Mutating a minibinder against a bacterial HIT domain-containing protein

The target, possibly one domain of a larger protein, had this sequence: MPSVYTRIINGELPGRIVYSDEDTVALLTIAPIRPGHTLVVPRVEIDRWIDLPDDVQSALWLAAAKVGRAIDKAFQPRRVAVIVGGLEVPHTHVHLVPIDNEKQITFAAADHDPDPAALDEAAERIRAALS

The starting binder, 71 residues long, had this one: MNEREVLKKHAEILGKEYLLEVAMKVIFEIKSKEKGLEYLKENGFTEEEAEIFYDFAKKYPANVAQYLASQ

Backbone model:
């Protein structure tokens, strides 16, 4: 069965997509640790990032850098943290999290009931920074 | 009862997989609000809950669909 991310990428499920190229899509998470928390996802559905072919690796991390710079511009955090764990969805996804301290680098801080309007606003800010 | 409480309640009653199918019909297939509310009531929503769910799904489809597609 295709993952939730593949279904969003294929247009089968709605998502807040902020970046798309031939190999990679970025979208906001619905459970943000911080405003602007974004997922960078390869179109190829491979569970573990360390198992990605080299060309997919290159495309993924370059896209993550582009999106990370947009997050930096839009939110002006002290850092854009990178997290790859992703046991809940067996499809590689890179978390980009705008942080102001290292205690924010935890999924325990994720907001599972976010204001949806705030997610729309964050997506628009990232899109604007990429355009 | 807020949008998230209605969503969680009916996800427990119907299961996330079935409610996702219901939500996707409301979001993409059913063209009028009146028919959407009727469809939701046929699926066990009260009038008030159907109104809340319909409006939430139409305005924030990413949140509704991705919550229901999880797990």

The site centred on a target loop carrying Leu13, Pro14, Gly15 and Arg16, together with Ile8, Ile30 and the stretch from Asp113 to Ala117. The binder faced it mainly with its second and fifth helices. All structures here were predicted, and every verdict on binding came from scoring them, with nothing measured. Each design was built on the baseline, the best design up to that point. Mutated residues always belong to the binder, and the partners they touch to the target.

We began with Asn63Lys + Ala65Pro + Tyr67Phe + Ala69Phe, all in the fifth helix. Asn63 had hydrogen-bonded to the target's Arg16 and rested on Pro116, Ala65 had leaned on Pro14, and the other two had only grazed the target. Predicted binding was greatly reduced, and no reliable complex emerged. A proline within a helix and a lysine facing an arginine were both plausible culprits.

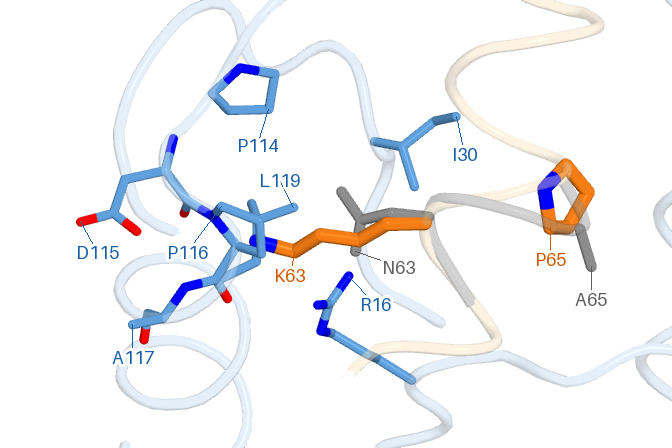
Asn63Lys and Ala65Pro are overlaid on the earlier pose near Arg16 and Pro116, with old side chains gray, new ones orange and target residues blue. The close-ups each come from a single predicted structure, whose polar contacts are dashed; the discussion ignores those that don't recur across predictions.

Asn2Thr altered a residue near the binder's amino terminus that had no lasting contact with the target. Predicted binding was essentially unchanged. The threonine found no partner either, so this polar swap probably mattered little to the interface.

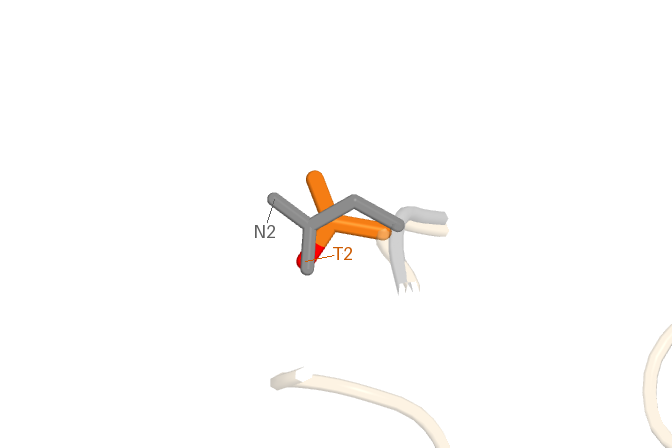
Asn2Thr is shown, with no target residue near enough to draw.

Next came Ala62Leu + Ala65Asp + Tyr67Gln + Ala69Gln. Ala62 had sat against the target's Gly15 and Arg16, and Ala65 against Pro14, while Tyr67 had brushed Ile30 and Ala69 had brushed Val4 and Leu13. This design badly underperformed in silico and could not be placed with confidence. Enlarging three alanines may have crowded the target loop, though no single mutation could be blamed.

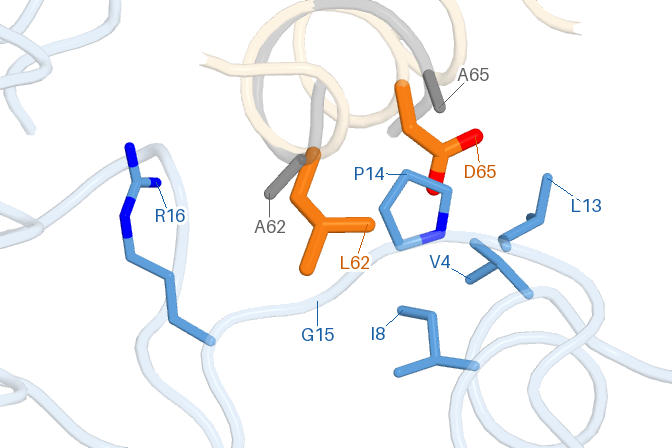
Ala62Leu and Ala65Asp are overlaid on the earlier pose beside Pro14, Gly15 and Arg16.

Ala62Tyr changed only the alanine lying on Gly15 and Arg16. Predicted binding was far weaker, with no dependable pose. A methyl group can sit very close to a glycine's backbone, and there was probably no room there for an aromatic ring.

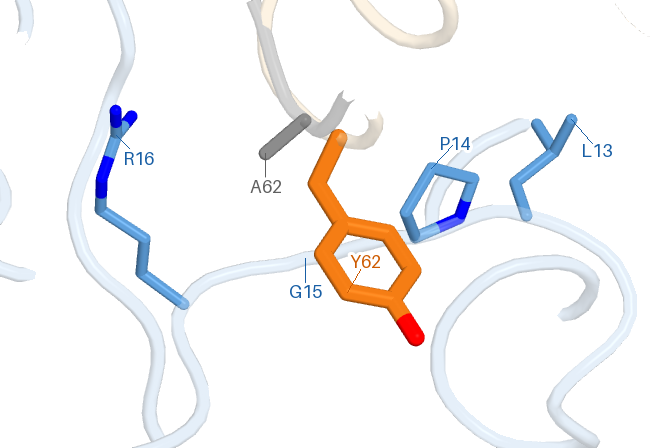
Ala62Tyr is overlaid on the earlier pose next to Gly15 and Arg16.

Over in the first helix, Arg4Pro replaced an arginine that had lain against the target's Asp113 and formed a salt bridge with it. The mutation was predicted to diminish binding sharply, and the model settled on no clear arrangement. Besides removing the charge, proline restricts the backbone and lacks an amide hydrogen, so it may have disturbed the helix.

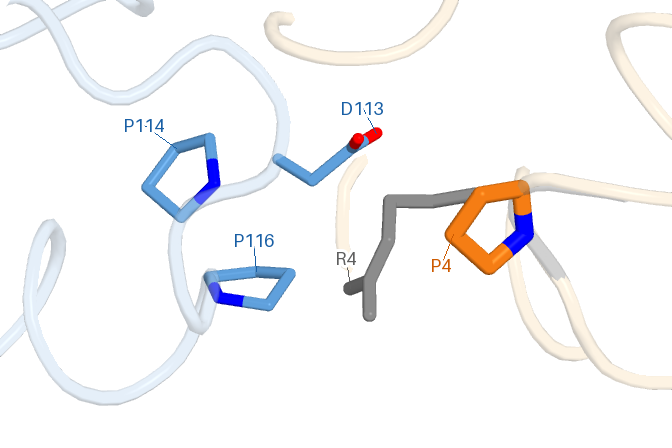
Arg4Pro is overlaid on the earlier pose near Asp113, Pro114 and Pro116.

In the second helix, Phe28Lys exchanged a ring that had rested on the target's Pro14. Predicted binding was improved, and this became the baseline. The lysine hydrogen-bonded to the backbone of Gly11 and Glu12. Exposed loop carbonyls are good partners for an amino group on a flexible arm, which apparently suited this edge of the site better than the ring had.

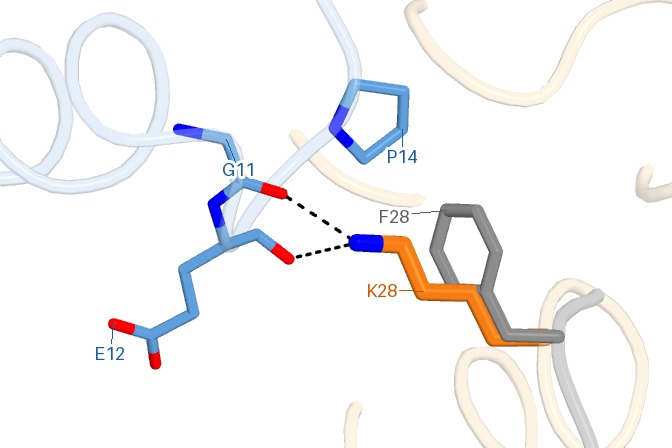
Phe28Lys is shown with Gly11, Glu12 and Pro14.

Arg4Lys + Leu20Arg + Tyr60Val + Pro61Lys followed. Arg4 had paired with Asp113, Leu20 had skimmed Arg7 and Leu13, Tyr60 had covered Pro116, Ala117 and Asp120, and Pro61 had met Pro14. By the score, the result was far inferior, and its pose was uncertain. Losing the tyrosine and proline rings together may have stripped away too much packing, but their effects were not separated.

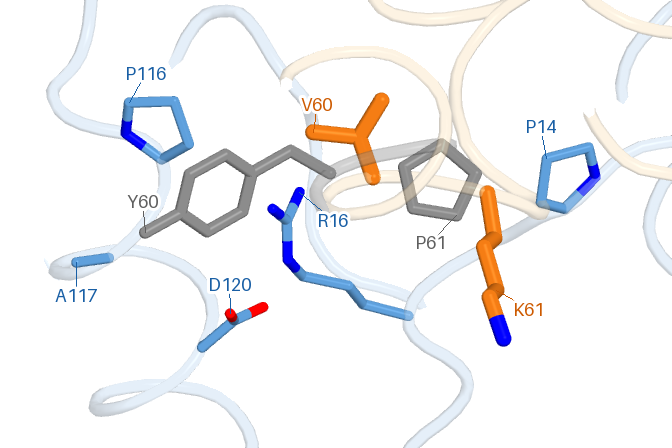
Tyr60Val and Pro61Lys are overlaid on the earlier pose near Pro14, Pro116, Ala117 and Asp120.

Another design combined Met24Phe + Phe56Tyr + Gln66Leu + Gln71Arg. Met24 had lain across the target's Leu13 and Pro14, Phe56 had touched Pro116, and Gln71 had just reached Glu88. Gln66 had nestled against Ile8 and Ile30 while hydrogen-bonding to the backbone of Pro14. Predicted binding fell steeply, leaving no trustworthy complex. Leucine could not have made that hydrogen bond, which was one possible cause among several.

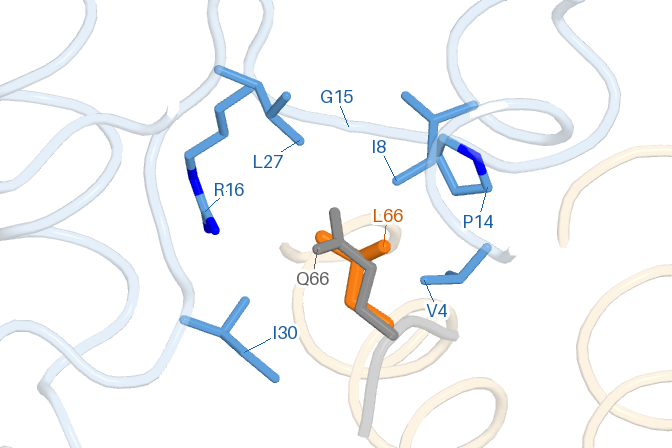
Gln66Leu is shown with Ile8, Pro14 and Ile30.

Tyr60Ile, on its own, replaced the loop residue spread over Pro116, Ala117 and Asp120. It underperformed the baseline in silico by a wide margin, without a credible pose. Isoleucine is hydrophobic but short and branched, so the tyrosine's reach and flat face were probably what this target helix needed.

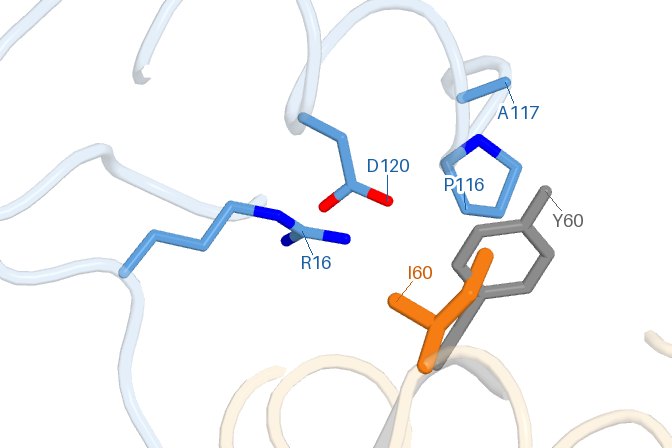
Tyr60Ile is overlaid on the earlier pose beside Pro116, Ala117 and Asp120.

Near the binder's carboxyl terminus, Ser70Leu changed a residue with no persistent partner. Predicted binding was stronger, and the baseline now carried Leu70 as well as Lys28. The leucine settled against the target's Val4 and Ile30. Covering that nonpolar patch seemingly outweighed the loss of a salt bridge between the binder's Lys8 and the target's Asp113.

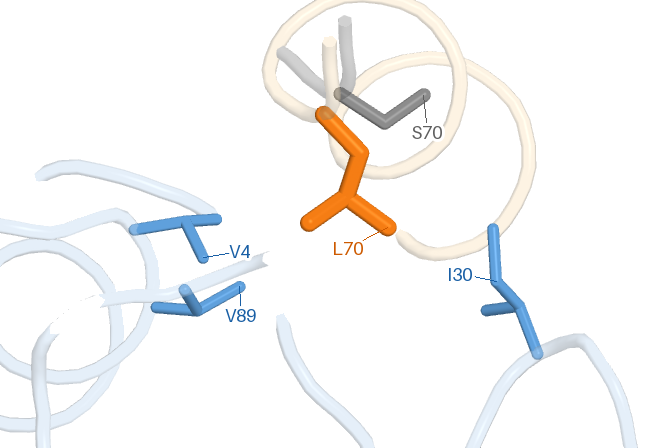
Ser70Leu is shown with Val4, Ile30 and Val89.

Arg4Met returned to the arginine paired with Asp113. Predicted binding stayed about level, and the baseline was kept. Methionine only brushed the aspartate, so the salt bridge appeared dispensable. That suggested the earlier trouble with proline had come from the backbone more than from the missing charge.

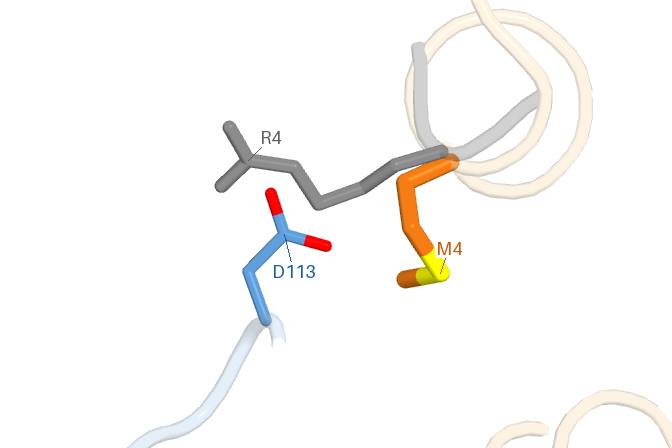
Arg4Met is shown beside Asp113.

The same mutation appeared in Glu3Lys + Arg4Met + Tyr18Lys + Lys33Arg, where only Arg4, on Asp113, had held a regular contact. This combination outperformed the baseline in silico, and all four mutations were carried forward. Lys3 lay against the target's Pro116 and Met4 against Asp113, while Lys18 and Arg33 had no stable partners. Trading glutamate for lysine near an acidic stretch of the target may have helped, but that mutation was never tested alone.

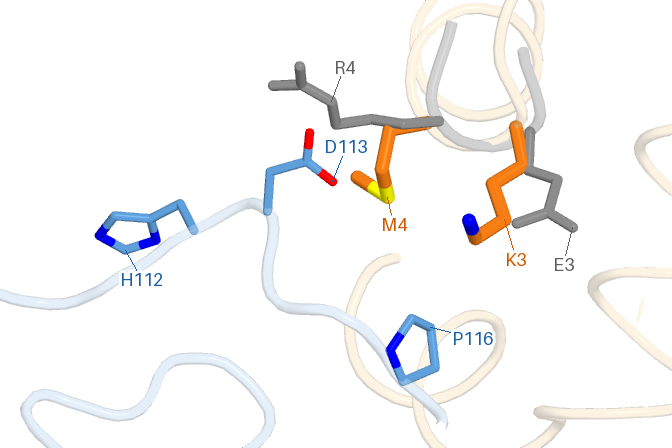
Arg4Met and Glu3Lys are shown with His112, Asp113 and Pro116.

Gln66Phe replaced the glutamine that had packed between Ile8 and Ile30 and bonded to the backbone of Pro14. Predicted binding was reduced. The ring reached the target's Val4, Tyr5, Ile8, Leu27 and Ile30, but the hydrogen bond disappeared and the binder's Leu70 came off Val4. Wider hydrophobic contact apparently did not repay those losses.

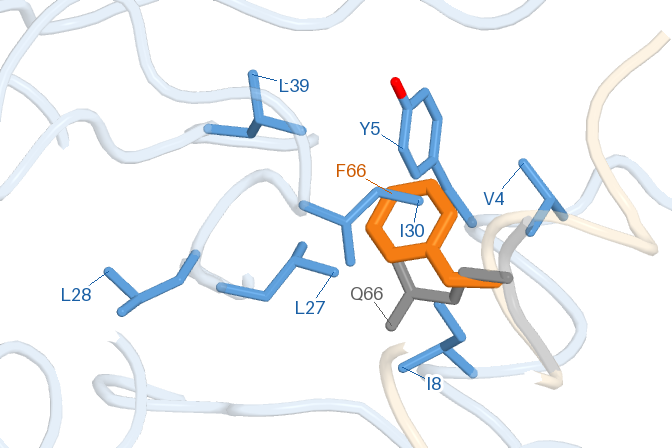
Gln66Phe is shown among Val4, Tyr5, Ile8, Leu27 and Ile30.

Then came Met4Arg + Glu5Lys + Asn63Asp + Ala69Leu. Met4 had rested on Asp113, Glu5 had been free, Asn63 had engaged Arg16 and Pro116, and Ala69 had touched Val4. The design was much inferior by the score. Yet Arg4 regained its salt bridge and bonded to the backbone of Pro114, Asp63 formed a salt bridge with Arg16, Leu69 added Leu13, and the binder's Gln71 bonded to His112. The binder's Ala62 did lose its hold on Arg16, but the contacts did not readily explain so large a drop.

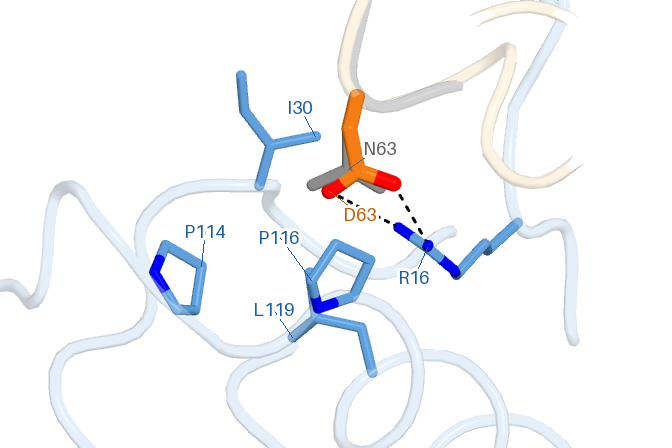
Asn63Asp is shown with Arg16, Pro114 and Pro116.

Leu70Trp enlarged the residue that was now resting on the target's Val4. It was predicted to diminish binding. The tryptophan lay against Glu88 and Val89 instead, hydrogen-bonding to Glu88, and the binder's Ala69 also lost Val4. The bulky ring probably gave up a well-fitted patch for a less useful one.

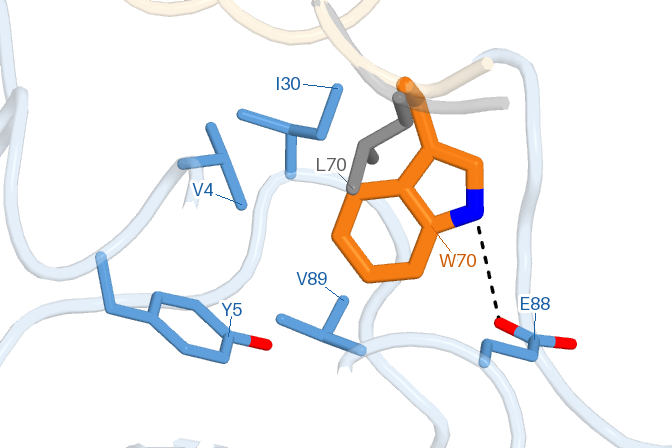
Leu70Trp is shown with Val4, Glu88 and Val89.

Leu20Ile moved a branch in the side chain that had packed against the target's Leu13. Predicted binding was weaker. Isoleucine merely grazed Arg7 and Leu13. The binder's Lys3 and Glu17 gained salt bridges to Asp113 and Arg7 respectively, but Lys3 left Pro116 and Lys28 lost its bond to Glu12. Leucine's shape seemed to matter for seating the second helix.

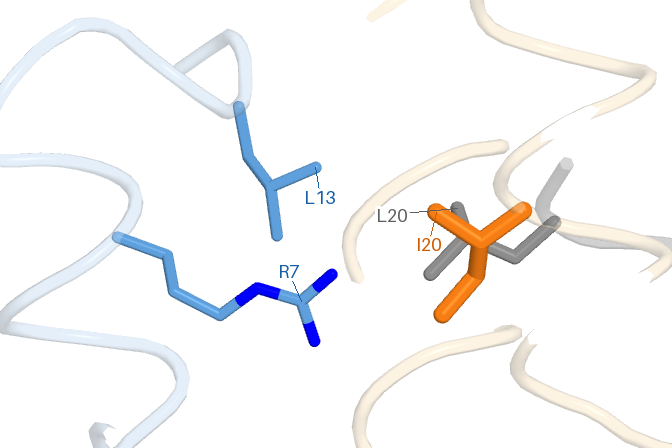
Leu20Ile is shown with Arg7 and Leu13.

Ala65Gln lengthened the small residue facing Pro14. This design underperformed in silico. Glutamine still touched Pro14, and the binder gained contacts from Asn2 to Asp113 and from Ala62 to Pro14. However, its Met24 lost Leu13 and Pro14, and its Lys28 lost Gly11. The longer side chain probably nudged the second helix away from the target loop.

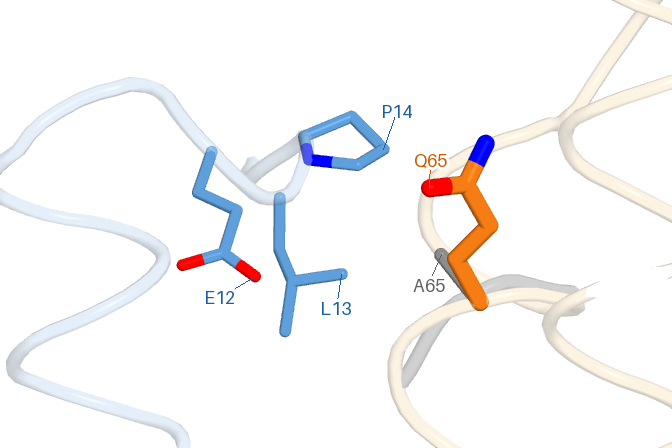
Ala65Gln is shown with Glu12, Leu13 and Pro14.

Asn63Leu put a nonpolar residue of similar size where asparagine had bonded to Arg16 and touched Pro116. Predicted binding was severely reduced. Leucine only skimmed Ile30, His112 and Pro114. Despite some new contacts elsewhere, the binder's Lys3, Met4 and Tyr60 lost their packing against Pro116, Asp113 and Ala117 respectively. Since the designs containing lysine or aspartate here had also scored poorly, a neutral hydrogen-bonding group seemed the best fit.

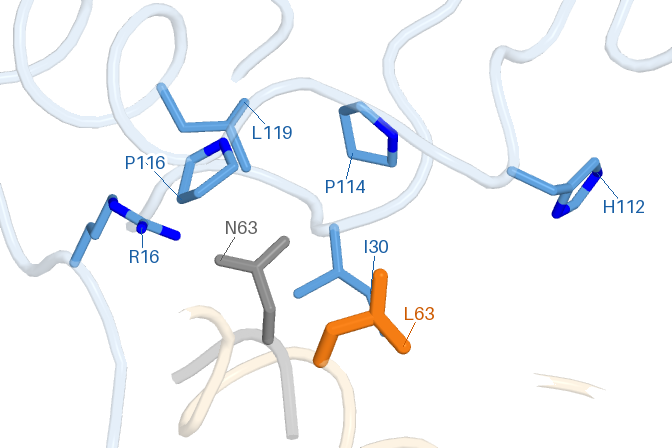
Asn63Leu is shown with Arg16, Ile30, His112, Pro114 and Pro116.

Met4Phe + Leu20Tyr + Phe56Arg + Tyr60Val spanned both sides of the site. Met4 had contacted Asp113, Leu20 had met Leu13, Phe56 had grazed Pro116, and Tyr60 had covered Pro116, Ala117 and Asp120. Predicted binding was much weaker, and no convincing pose was found. This was consistent with a need for Tyr60, although the other mutations could have contributed.

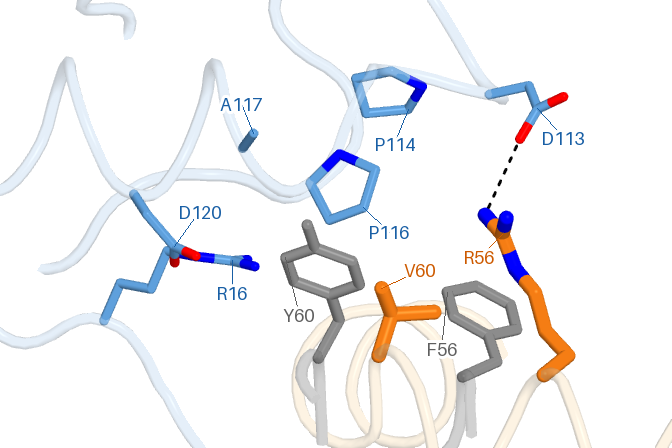
Tyr60Val and Phe56Arg are shown near Asp113, Pro116, Ala117 and Asp120.

The best design overall carried Glu3Lys + Arg4Met + Tyr18Lys + Phe28Lys + Lys33Arg + Ser70Leu. It was far superior to the start by the score, and its interface was modelled with confidence.

Its sequence was: MNKMEVLKKHAEILGKEKLLEVAMKVIKEIKSREKGLEYLKENGFTEEEAEIFYDFAKKYPANVAQYLALQ

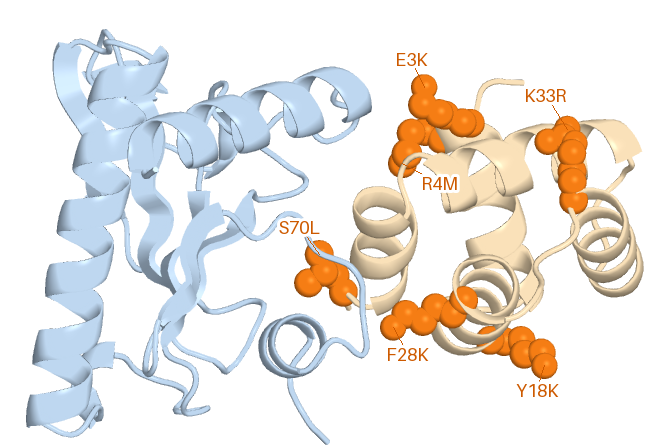
The whole final complex is shown with the target pale blue, the binder pale orange and the side chains that differ from the start as orange spheres.

So what did this target want? The predictions favored a close fit around its Leu13 to Arg16 loop, with small alanines at binder positions 62 and 65, leucine at 20, and Met24 and Pro61 alongside, though those two were never mutated alone. They favored specific hydrogen bonds: Lys28 to the backbone of Gly11 and Glu12, Gln66 to the backbone of Pro14, and Asn63 to Arg16. On the flanks, they favored the broad ring of Tyr60 over the target's Pro116 helix and a medium-sized hydrophobic residue, Leu70, on its Val4. Binder position 4 accepted arginine or methionine, and Lys3 came as part of a favorable combination.

The predictions argued against proline at binder position 4, bulk at 62 or 65, short branched residues at 60, large rings at 66 or 70, and nonpolar replacements for Asn63 or Gln66. Extra salt bridges were no guarantee of stronger predicted binding, especially when existing packing was lost along the way.